# Reading a nanobody interface on a pectinesterase inhibitor domain

A tyrosine sits on one of this target's helices, with acidic side chains on one side and a stretch of small residues on the other. The target is a pectinesterase inhibitor domain-containing protein from Turnera subulata, and the binder is a 120-residue nanobody.

Target sequence: MSQVALSFSLDRAQSTRSYISKELRATKGKERENLEFCLDQISESVHQLSGSIGEVRVLVSPRTPSADVRRHISNVQSWVSAAMVYVTDCTEGGSPGEKPIKFKGTIMVKLLNVEESICIVLDLFDQYAERYYKP

Starting nanobody: EVQLVESGGGLVQAGGSLRLSCAASGFNVEFFRMTWYRQAPGKEREWVAAIYGLGKTYYADSVKGRFTISRDNSKNTVYLQMNSLKPEDTAVYYCNVVIARRSRLLQDYWGQGTQVTVSS

Predicted structure:
Amino acid sequence: MSQVALSFSLDRAQSTRSYISKELRATKGKERENLEFCLDQISESVHQLSGSIGEVRVLVSPRTPSADVRRHISNVQSWVSAAMVYVTDCTEGGSPGEKPIKFKGTIMVKLLNVEESICIVLDLFDQYAERYYKP
Amino acid sequence: EVQLVESGGGLVQAGGSLRLSCAASGFNVEFFRMTWYRQAPGKEREWVAAIYGLGKTYYADSVKGRFTISRDNSKNTVYLQMNSLKPEDTAVYYCNVVIARRSRLLQDYWGQGTQVTVSS
């Protein structure tokens, strides 16, 4: 369950990064600067989601010592949390010290879809992780 | 638990330099956007600099060319090197991180701050 949602969120983030990269070729001025910032943020999200997938593979491996499971859970939570923060820099924030960016149309739809997919991963993985934090 | 502890502030003459540190615990600075803010007496808190997970840095116009943000992941610590200090840099400097929780909850964490005073 969590692995499928994680792979989906990575796919959405990669697709959105590719879309923004293509849009940059035809964009100039302040609008280009805003897209460049957002491309950086979505690239951060892709990086974090890729790291989380690697961590989940270790977490679910039969070779993983049970003493390490809580550390791997914490690492997955960190990777996914960071990915969420970076995409929200696109949808709600902006460059530090500047006014929030308000994207419209297809770009905003794609960004919100990425954001929602990561939110689902956070919720699902928290449910998975609860087994290891109970007394 | 997430904690941030700033240090390295002090009194320095204009033109001088200081290096601030932000020691973090409860999360890895490597993954998250880390940010410095400052607040002068009677003024609103203002953004100063940020470093992102892949290493990209951003600076407020007022500090570009004079301040450098960096981090040491092995010490879980973020730094702000401040050169060519001016009296208008006088402020309490704060370290900040934003961490996402379930159901879209974004939580800000702040240190207690470190005072920087630049005399003319």

Numbering runs sequentially along each chain, without an antibody scheme. Nothing here is measured: the structures are predicted, and each effect comes from comparing how the modelled interfaces score.

That tyrosine is the target's Tyr86, and the binder's CDR1 and CDR2 meet around it. CDR3 reaches across target Ser81 and Met84 toward Asp123 and Asp126. Every mutation is in the binder, and each mutant is made from and compared with the working design, meaning the best one so far.

## 1. Arg102 to Pro, Leu106 to Arg

In CDR3, Arg102 lies against target Asp126 and forms a salt bridge with Glu130, while Leu106 rests on target Thr88. The mutant ranks better and becomes the working design.

Pro102 keeps the Asp126 contact without the salt bridge, and Arg106 adds a hydrogen bond to Thr88. Proline may stiffen the loop and arginine may suit the acidic surroundings, but their contributions cannot be separated here.

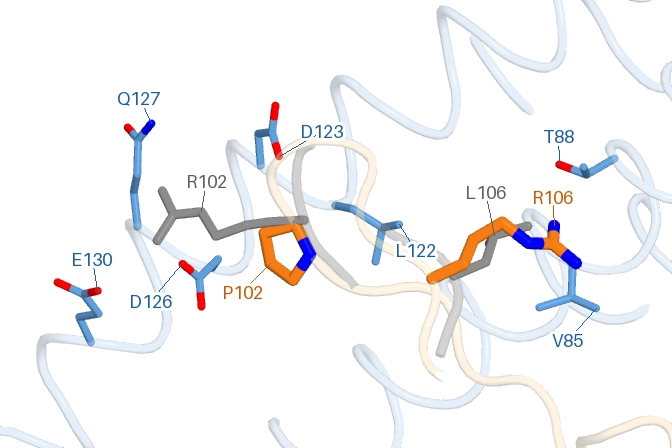
Arg102 to Pro and Leu106 to Arg near target Thr88, Asp126 and Glu130, with old side chains gray, new ones orange and target residues blue. In every panel, a dashed line is a polar contact in that particular model; a bond that most other predictions lack is treated as absent in the text.

## 2. Arg33 to Lys

Arg33 in CDR1 touches target Tyr86, hydrogen bonds to it through the backbone and pairs with target Asp89. The score is essentially unchanged, so arginine stays.

Lysine reproduces these interactions, suggesting that either long, positive side chain will serve.

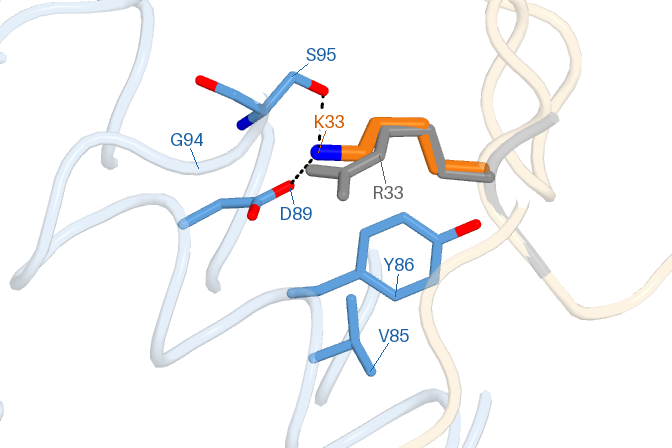
Arg33 to Lys beside target Tyr86 and Asp89.

## 3. Tyr52 to Arg, Leu54 to Glu

In CDR2, Tyr52 sits against target Gln41 and Tyr86. Leu54 covers target Glu44 and His47, with a backbone hydrogen bond to Glu44. The calculation disfavors the pair, and it is dropped.

Arg52 gains a salt bridge to target Asp40, but Glu54 puts negative charge next to Glu44. Binder residues 31 and 33 also lose their backbone bonds to Tyr86. Charge repulsion is a plausible contributor.

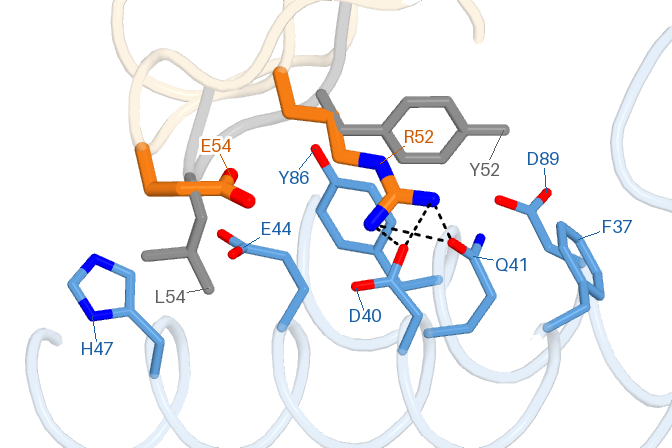
Tyr52 to Arg and Leu54 to Glu near target Asp40, Glu44 and Tyr86.

## 4. Tyr52 to Trp, Gly53 to Phe, Ala100 to Leu, Ser103 to Asn

Tyr52 and Gly53 both meet target Tyr86. In CDR3, Ala100 nestles against target Ser81 and Met84, and the Ser103 backbone bonds to target Asp123. This mutant scores far below the working design and is discarded.

The model cannot place the binder reliably, so there are no new contacts to read. Every replacement is larger, which makes crowding a reasonable guess.

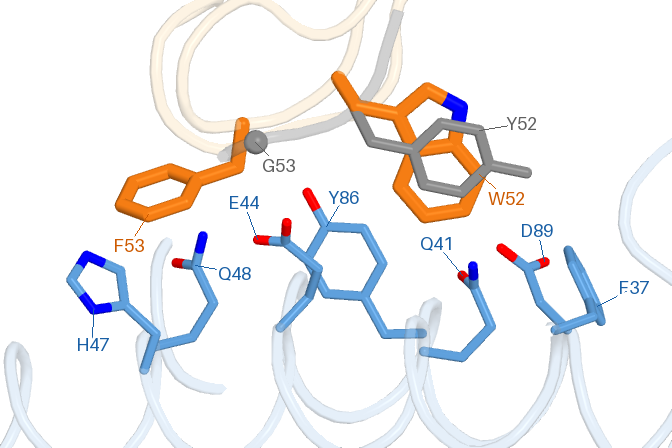
Tyr52 to Trp and Gly53 to Phe, with target Gln41, Glu44 and Tyr86.

## 5. Tyr52 to Phe, Lys56 to Asn, Ile99 to Leu, Arg106 to Gly

Besides Tyr52 on target Tyr86, this involves Lys56, paired with target Asp40, and Arg106, bonded to target Thr88. Ile99 only grazes target Ser81 and Val85. Predicted binding is much weaker, and none of the mutations is kept.

Again the placement is uncertain. Removing positive charges opposite an acidic surface may hurt, although no single mutation can be blamed.

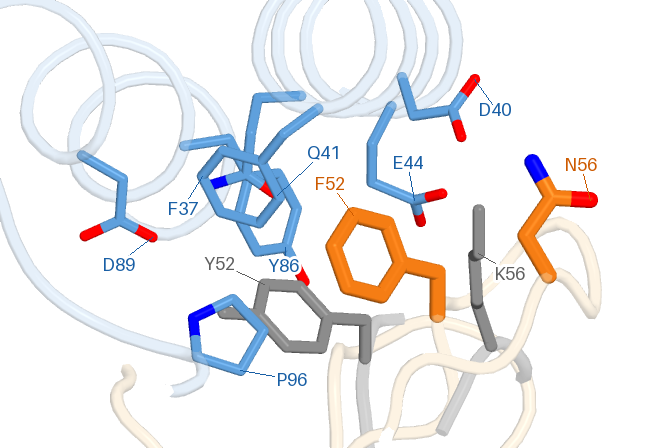
Tyr52 to Phe and Lys56 to Asn, with target Asp40, Gln41 and Tyr86.

## 6. Pro102 to Asn

Pro102 leans on target Asp126. With asparagine there, the design ranks far worse, so proline remains.

Asn102 only brushes target Leu122, Asp123 and Asp126, and binder Arg104 slips off target Cys119. New contacts elsewhere do not compensate. The proline ring probably supplies both a snug fit and a useful backbone restraint.

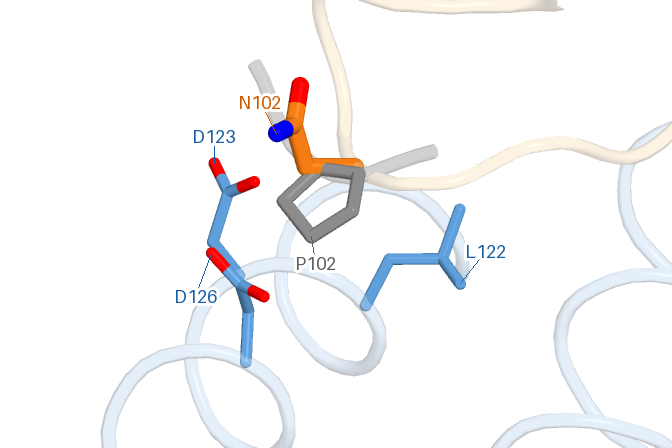
Pro102 to Asn near target Leu122, Asp123 and Asp126.

## 7. Tyr52 to Leu

The Tyr52 ring lies against target Gln41 and Tyr86. Leucine scores above it, and this mutant is the new working design.

Leu52 keeps the Tyr86 contact and reaches target Glu44. Binder Tyr58 gains a hydrogen bond to Gln41 and closer contact with target Asp40, while binder Lys56 loses its salt bridge. A smaller hydrophobic side chain seems to let CDR2 settle more comfortably.

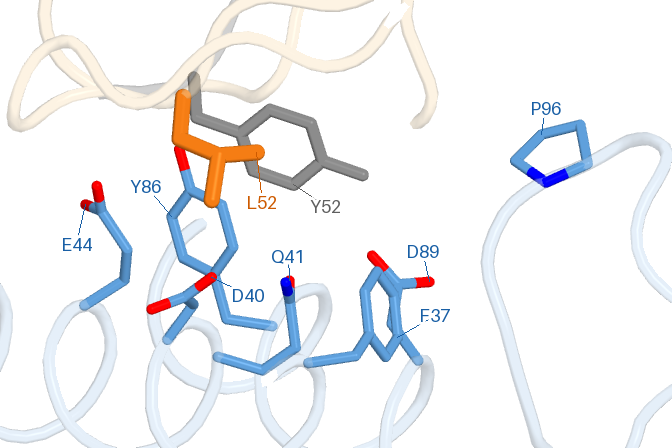
Tyr52 to Leu among target Gln41, Glu44 and Tyr86.

## 8. Asn28 to Asp, Arg104 to Gly

Asn28 in CDR1 has no consistent target contact. Arg104 in CDR3 forms salt bridges with target Glu115 and Glu116 and lies on Cys119. The mutant ranks worse and is set aside.

Asp28 also stays clear of the target, and Gly104 merely skims target Met84 and Cys119. The lost salt bridges may matter in this setting, but the added negative charge could contribute too.

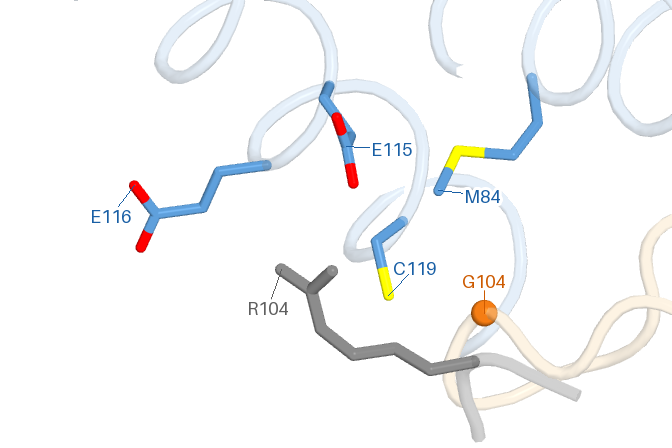
Arg104 to Gly near target Glu115, Glu116 and Cys119.

## 9. Phe32 to Val, Tyr58 to Phe

Phe32 in CDR1 spreads over target Ser78, Ser81 and Ala82. Tyr58 in CDR2 touches target Phe37 and hydrogen bonds to Asp40 and Gln41. The calculation strongly disfavors this combination, so both originals stay.

Val32 reaches only Ala82. Phe58, lacking the hydroxyl, loses the hydrogen bonds and also the Phe37 contact. Either loss could account for the drop.

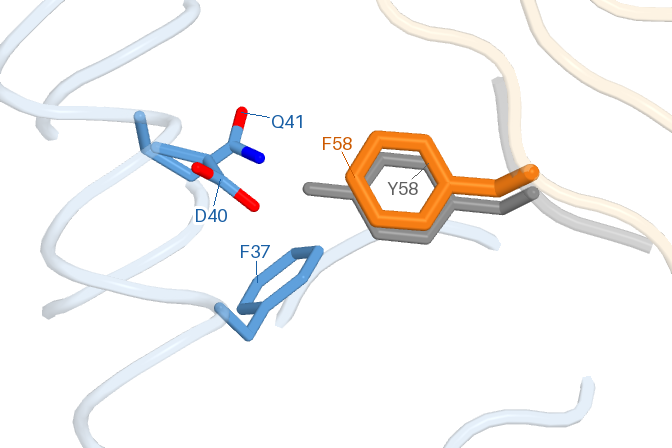
Tyr58 to Phe beside target Phe37, Asp40 and Gln41.

## 10. Ile99 to Gln

Ile99 in CDR3 makes only glancing contact with target Ser81 and Val85. Predicted binding is weaker with glutamine, and isoleucine is retained.

Gln99 is just as peripheral, so its contacts do not explain the result. An effect on loop shape is possible.

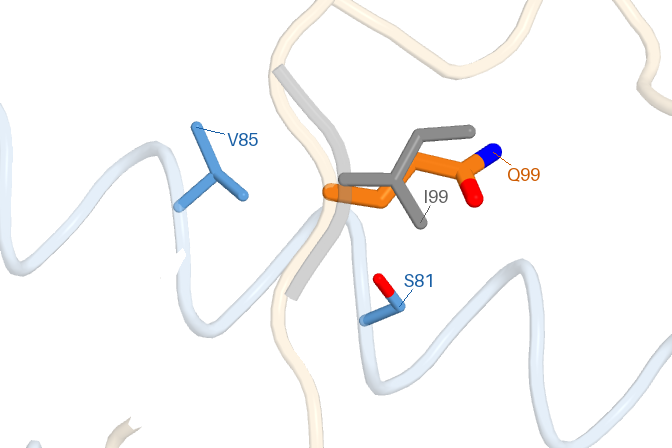
Ile99 to Gln near target Ser81 and Val85.

## 11. Val98 to Tyr

Val98 in CDR3 rests against target Val85. The mutant scores below the working design and is not carried forward.

Tyr98 still touches Val85, but binder Arg106 loses its close fit on target Thr88 and trades a salt bridge with Asp89 for one with Glu92. The bulky ring may be displacing it.

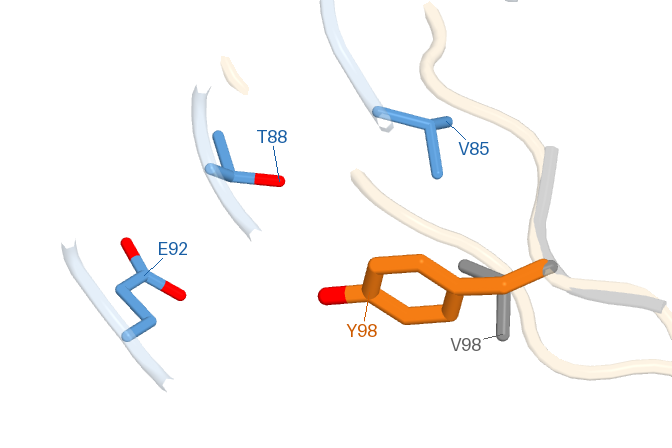
Val98 to Tyr with target Val85, Thr88 and Glu92.

## 12. Ile99 to Thr, Pro102 to His

Ile99 lies at the edge of target Ser81 and Val85, and Pro102 sits on target Asp126. Changing both ranks far worse, leaving the working design as it is.

Thr99 remains marginal, while His102 contacts target Asp123 instead. Binder Ala100 loosens from Ser81, and the Ser103 backbone bond to Asp123 disappears. Together with mutant 6, this suggests that proline helps position CDR3.

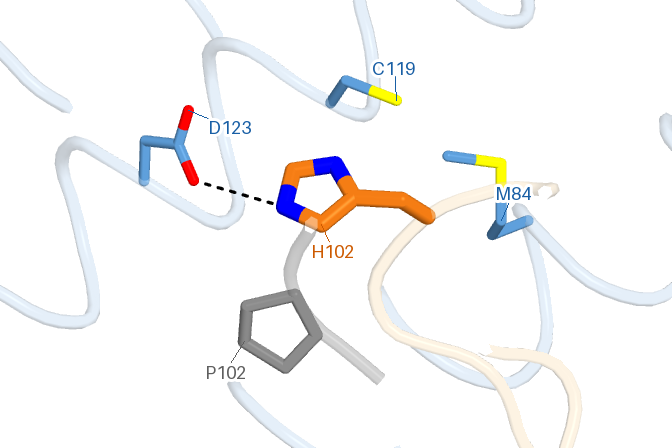
Pro102 to His near target Met84, Cys119 and Asp123, with the old binder overlaid on the new pose.

## 13. Phe32 to Ile, Tyr58 to Lys, Ala100 to Leu, Ser103 to Gly

Phe32 covers the patch around target Ala82, and Tyr58 bonds to target Asp40 and Gln41. Ala100 meets target Ser81 and Met84, while Ser103 bonds to target Asp123. Predicted binding is much weaker, and the set is dropped.

Lys58 forms a salt bridge with Asp40, and Leu100 still touches Ser81 and Met84. However, Ile32 leaves its patch and Gly103 loses contact with the target. These losses probably outweigh the new charge pair.

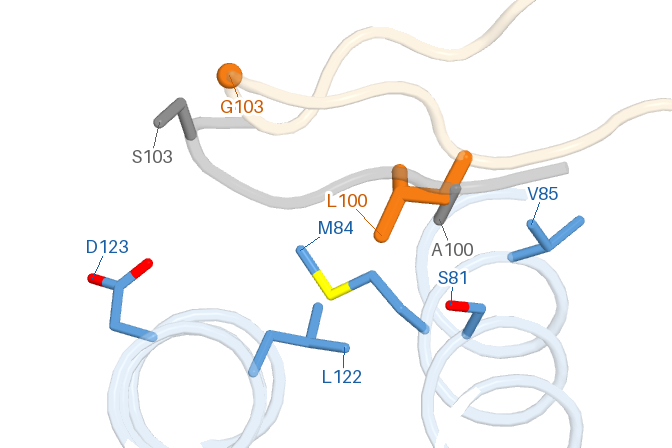
Ala100 to Leu and Ser103 to Gly near target Ser81, Met84 and Asp123.

## 14. Ala100 to Gly

Ala100 fits against target Ser81 and Met84, with a backbone hydrogen bond to Ser81. Glycine ranks worse, so alanine stays.

The hydrogen bond survives, but the side-chain contacts vanish. The methyl group likely fills a small space, and glycine may also loosen the loop.

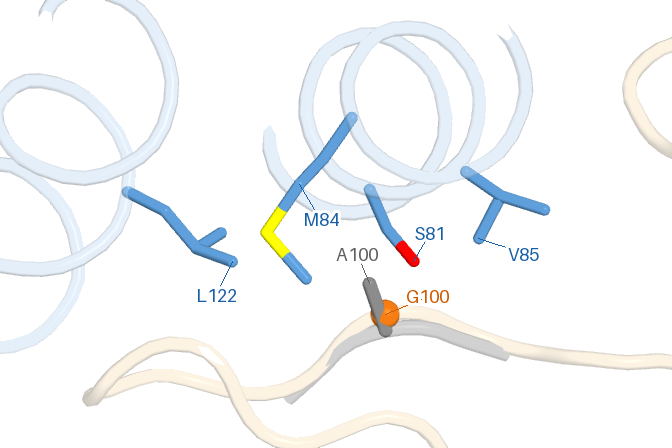
Ala100 to Gly beside target Ser81 and Met84.

## 15. Glu30 to Asn, Phe31 to Val, Arg101 to Asp, Arg104 to Gly

In CDR1, Glu30 has no stable contact, while Phe31 touches target Trp79 and makes backbone bonds to Gln48 and Tyr86. In CDR3, Arg101 grazes target Leu122, and Arg104 pairs with target Glu115 and Glu116. The calculation favors this mutant, and all four mutations enter the working design.

Val31 keeps the Trp79 and Tyr86 interactions, while Asn30, Asp101 and Gly104 contribute little direct contact. Binder Arg33 and Arg106 gain hydrogen bonds to the target backbone at Gly94 and Val85, respectively, although Ser103 loses its bond to Asp123.

The contacts do not single out a cause. Gly104 also appears in the disfavored mutant 8, so the Arg104 salt bridges seem dispensable in at least this combination.

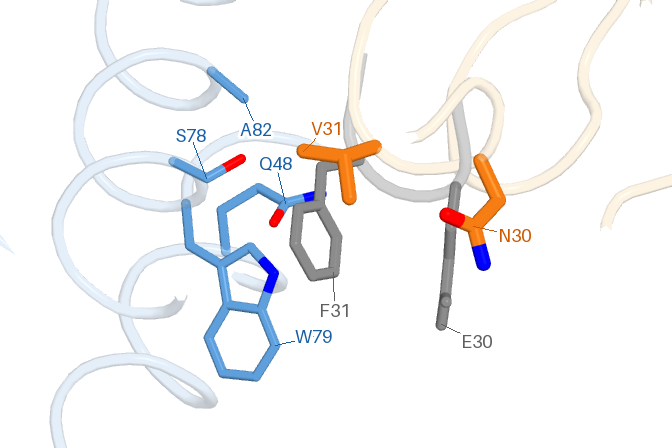
Phe31 to Val and Glu30 to Asn, with target Gln48, Ser78 and Trp79.

## 16. Phe32 to Tyr, Gln107 to Ile

Phe32 lies across target Ser78, Ser81 and Ala82, while Gln107 in CDR3 has no regular partner. The mutant ranks about level with the working design and is not adopted.

Tyr32 adds hydrogen bonds to Ser81 and the Ser78 backbone, and Ile107 stays off the target. The new bonds may only repay the cost of taking the hydroxyl out of water.

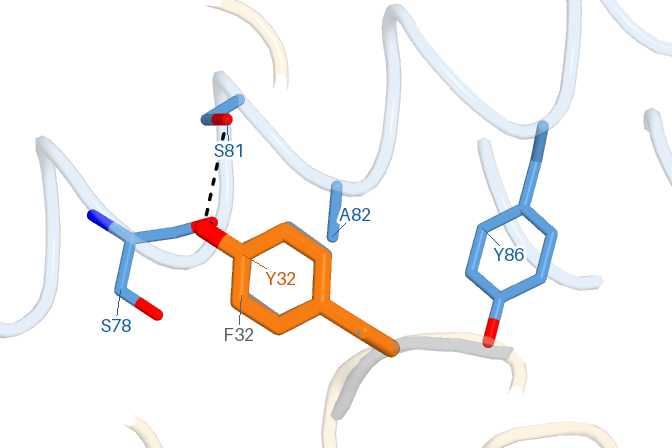
Phe32 to Tyr over target Ser78, Ser81 and Ala82.

## 17. Phe32 to Trp, Arg106 to Lys

Phe32 occupies the same patch. Arg106 hydrogen bonds to target Thr88 and the Val85 backbone, and pairs with Asp89. This mutant scores below the working design, so neither change is kept.

Trp32 extends its reach to Val85. Lys106 keeps the Thr88 bond but loses the backbone bond and switches to target Glu92. The larger ring may crowd the site, or lysine may be unable to match arginine's branched bonding pattern.

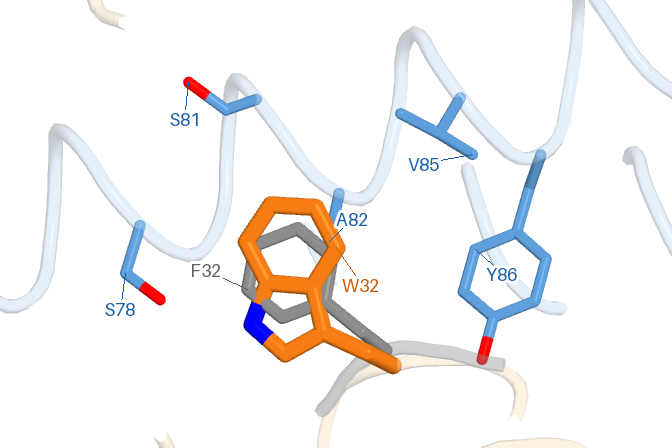
Phe32 to Trp over target Ser78, Ser81, Ala82 and Val85.

## 18. Phe32 to Ser, Gly55 to Pro

Phe32 covers target Ser78, Ser81 and Ala82, and Gly55 in CDR2 just brushes target Glu44. The pair ranks far worse and is discarded.

Ser32 leaves the patch bare, and Pro55 makes no lasting contact. This fits the other non-aromatic replacements at 32, although proline could also distort the CDR2 turn.

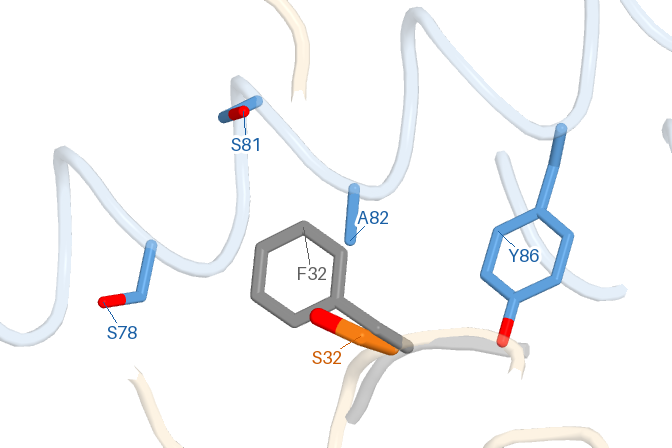
Phe32 to Ser near target Ser78, Ser81, Ala82 and Tyr86.

## The final design and what the target wants

The best design overall is mutant 15, which also carries the mutations from mutants 1 and 7. It ranks far better than the start, and its interface is predicted with confidence.

Final nanobody: EVQLVESGGGLVQAGGSLRLSCAASGFNVNVFRMTWYRQAPGKEREWVAAILGLGKTYYADSVKGRFTISRDNSKNTVYLQMNSLKPEDTAVYYCNVVIADPSGLRQDYWGQGTQVTVSS

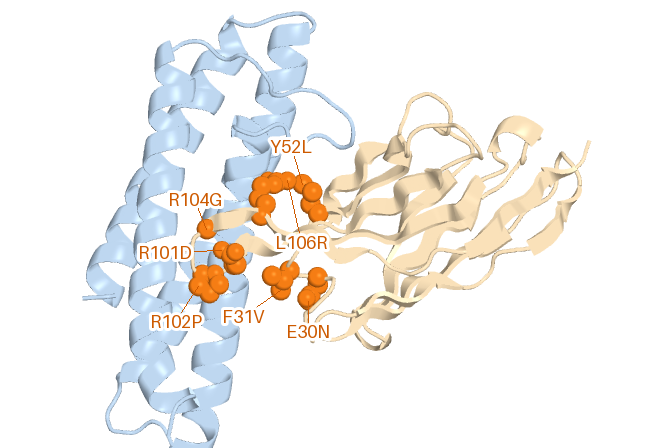
The final complex, with the target pale blue, the binder pale orange and side chains that differ from the start as orange spheres.

The predictions favor a binder that surrounds target Tyr86, using backbone hydrogen bonds from positions 31, 33 and 53 and a compact hydrophobic leucine at 52. Target Ser78, Ser81 and Ala82 appear to want Phe or Tyr at binder position 32, although that position is never varied alone.

Around target Thr88 and Asp89, the calculation favors long, positive side chains: Arg or Lys at binder position 33, and probably Arg at 106. The binder's Tyr58 hydroxyl suits target Asp40 and Gln41. Its CDR3 does best with a small Val98 against target Val85, Ile99 retained, Ala100 against Ser81 and Met84, and Pro102 against Asp126.

The predictions argue against replacing Pro102 with Asn or His, putting a large ring at 98 or removing the methyl at 100. With less certainty, they also disfavor a non-aromatic residue at 32 and an acidic one facing target Glu44. Extra salt bridges alone are a poor guide here, since shape and backbone fit appear to matter more.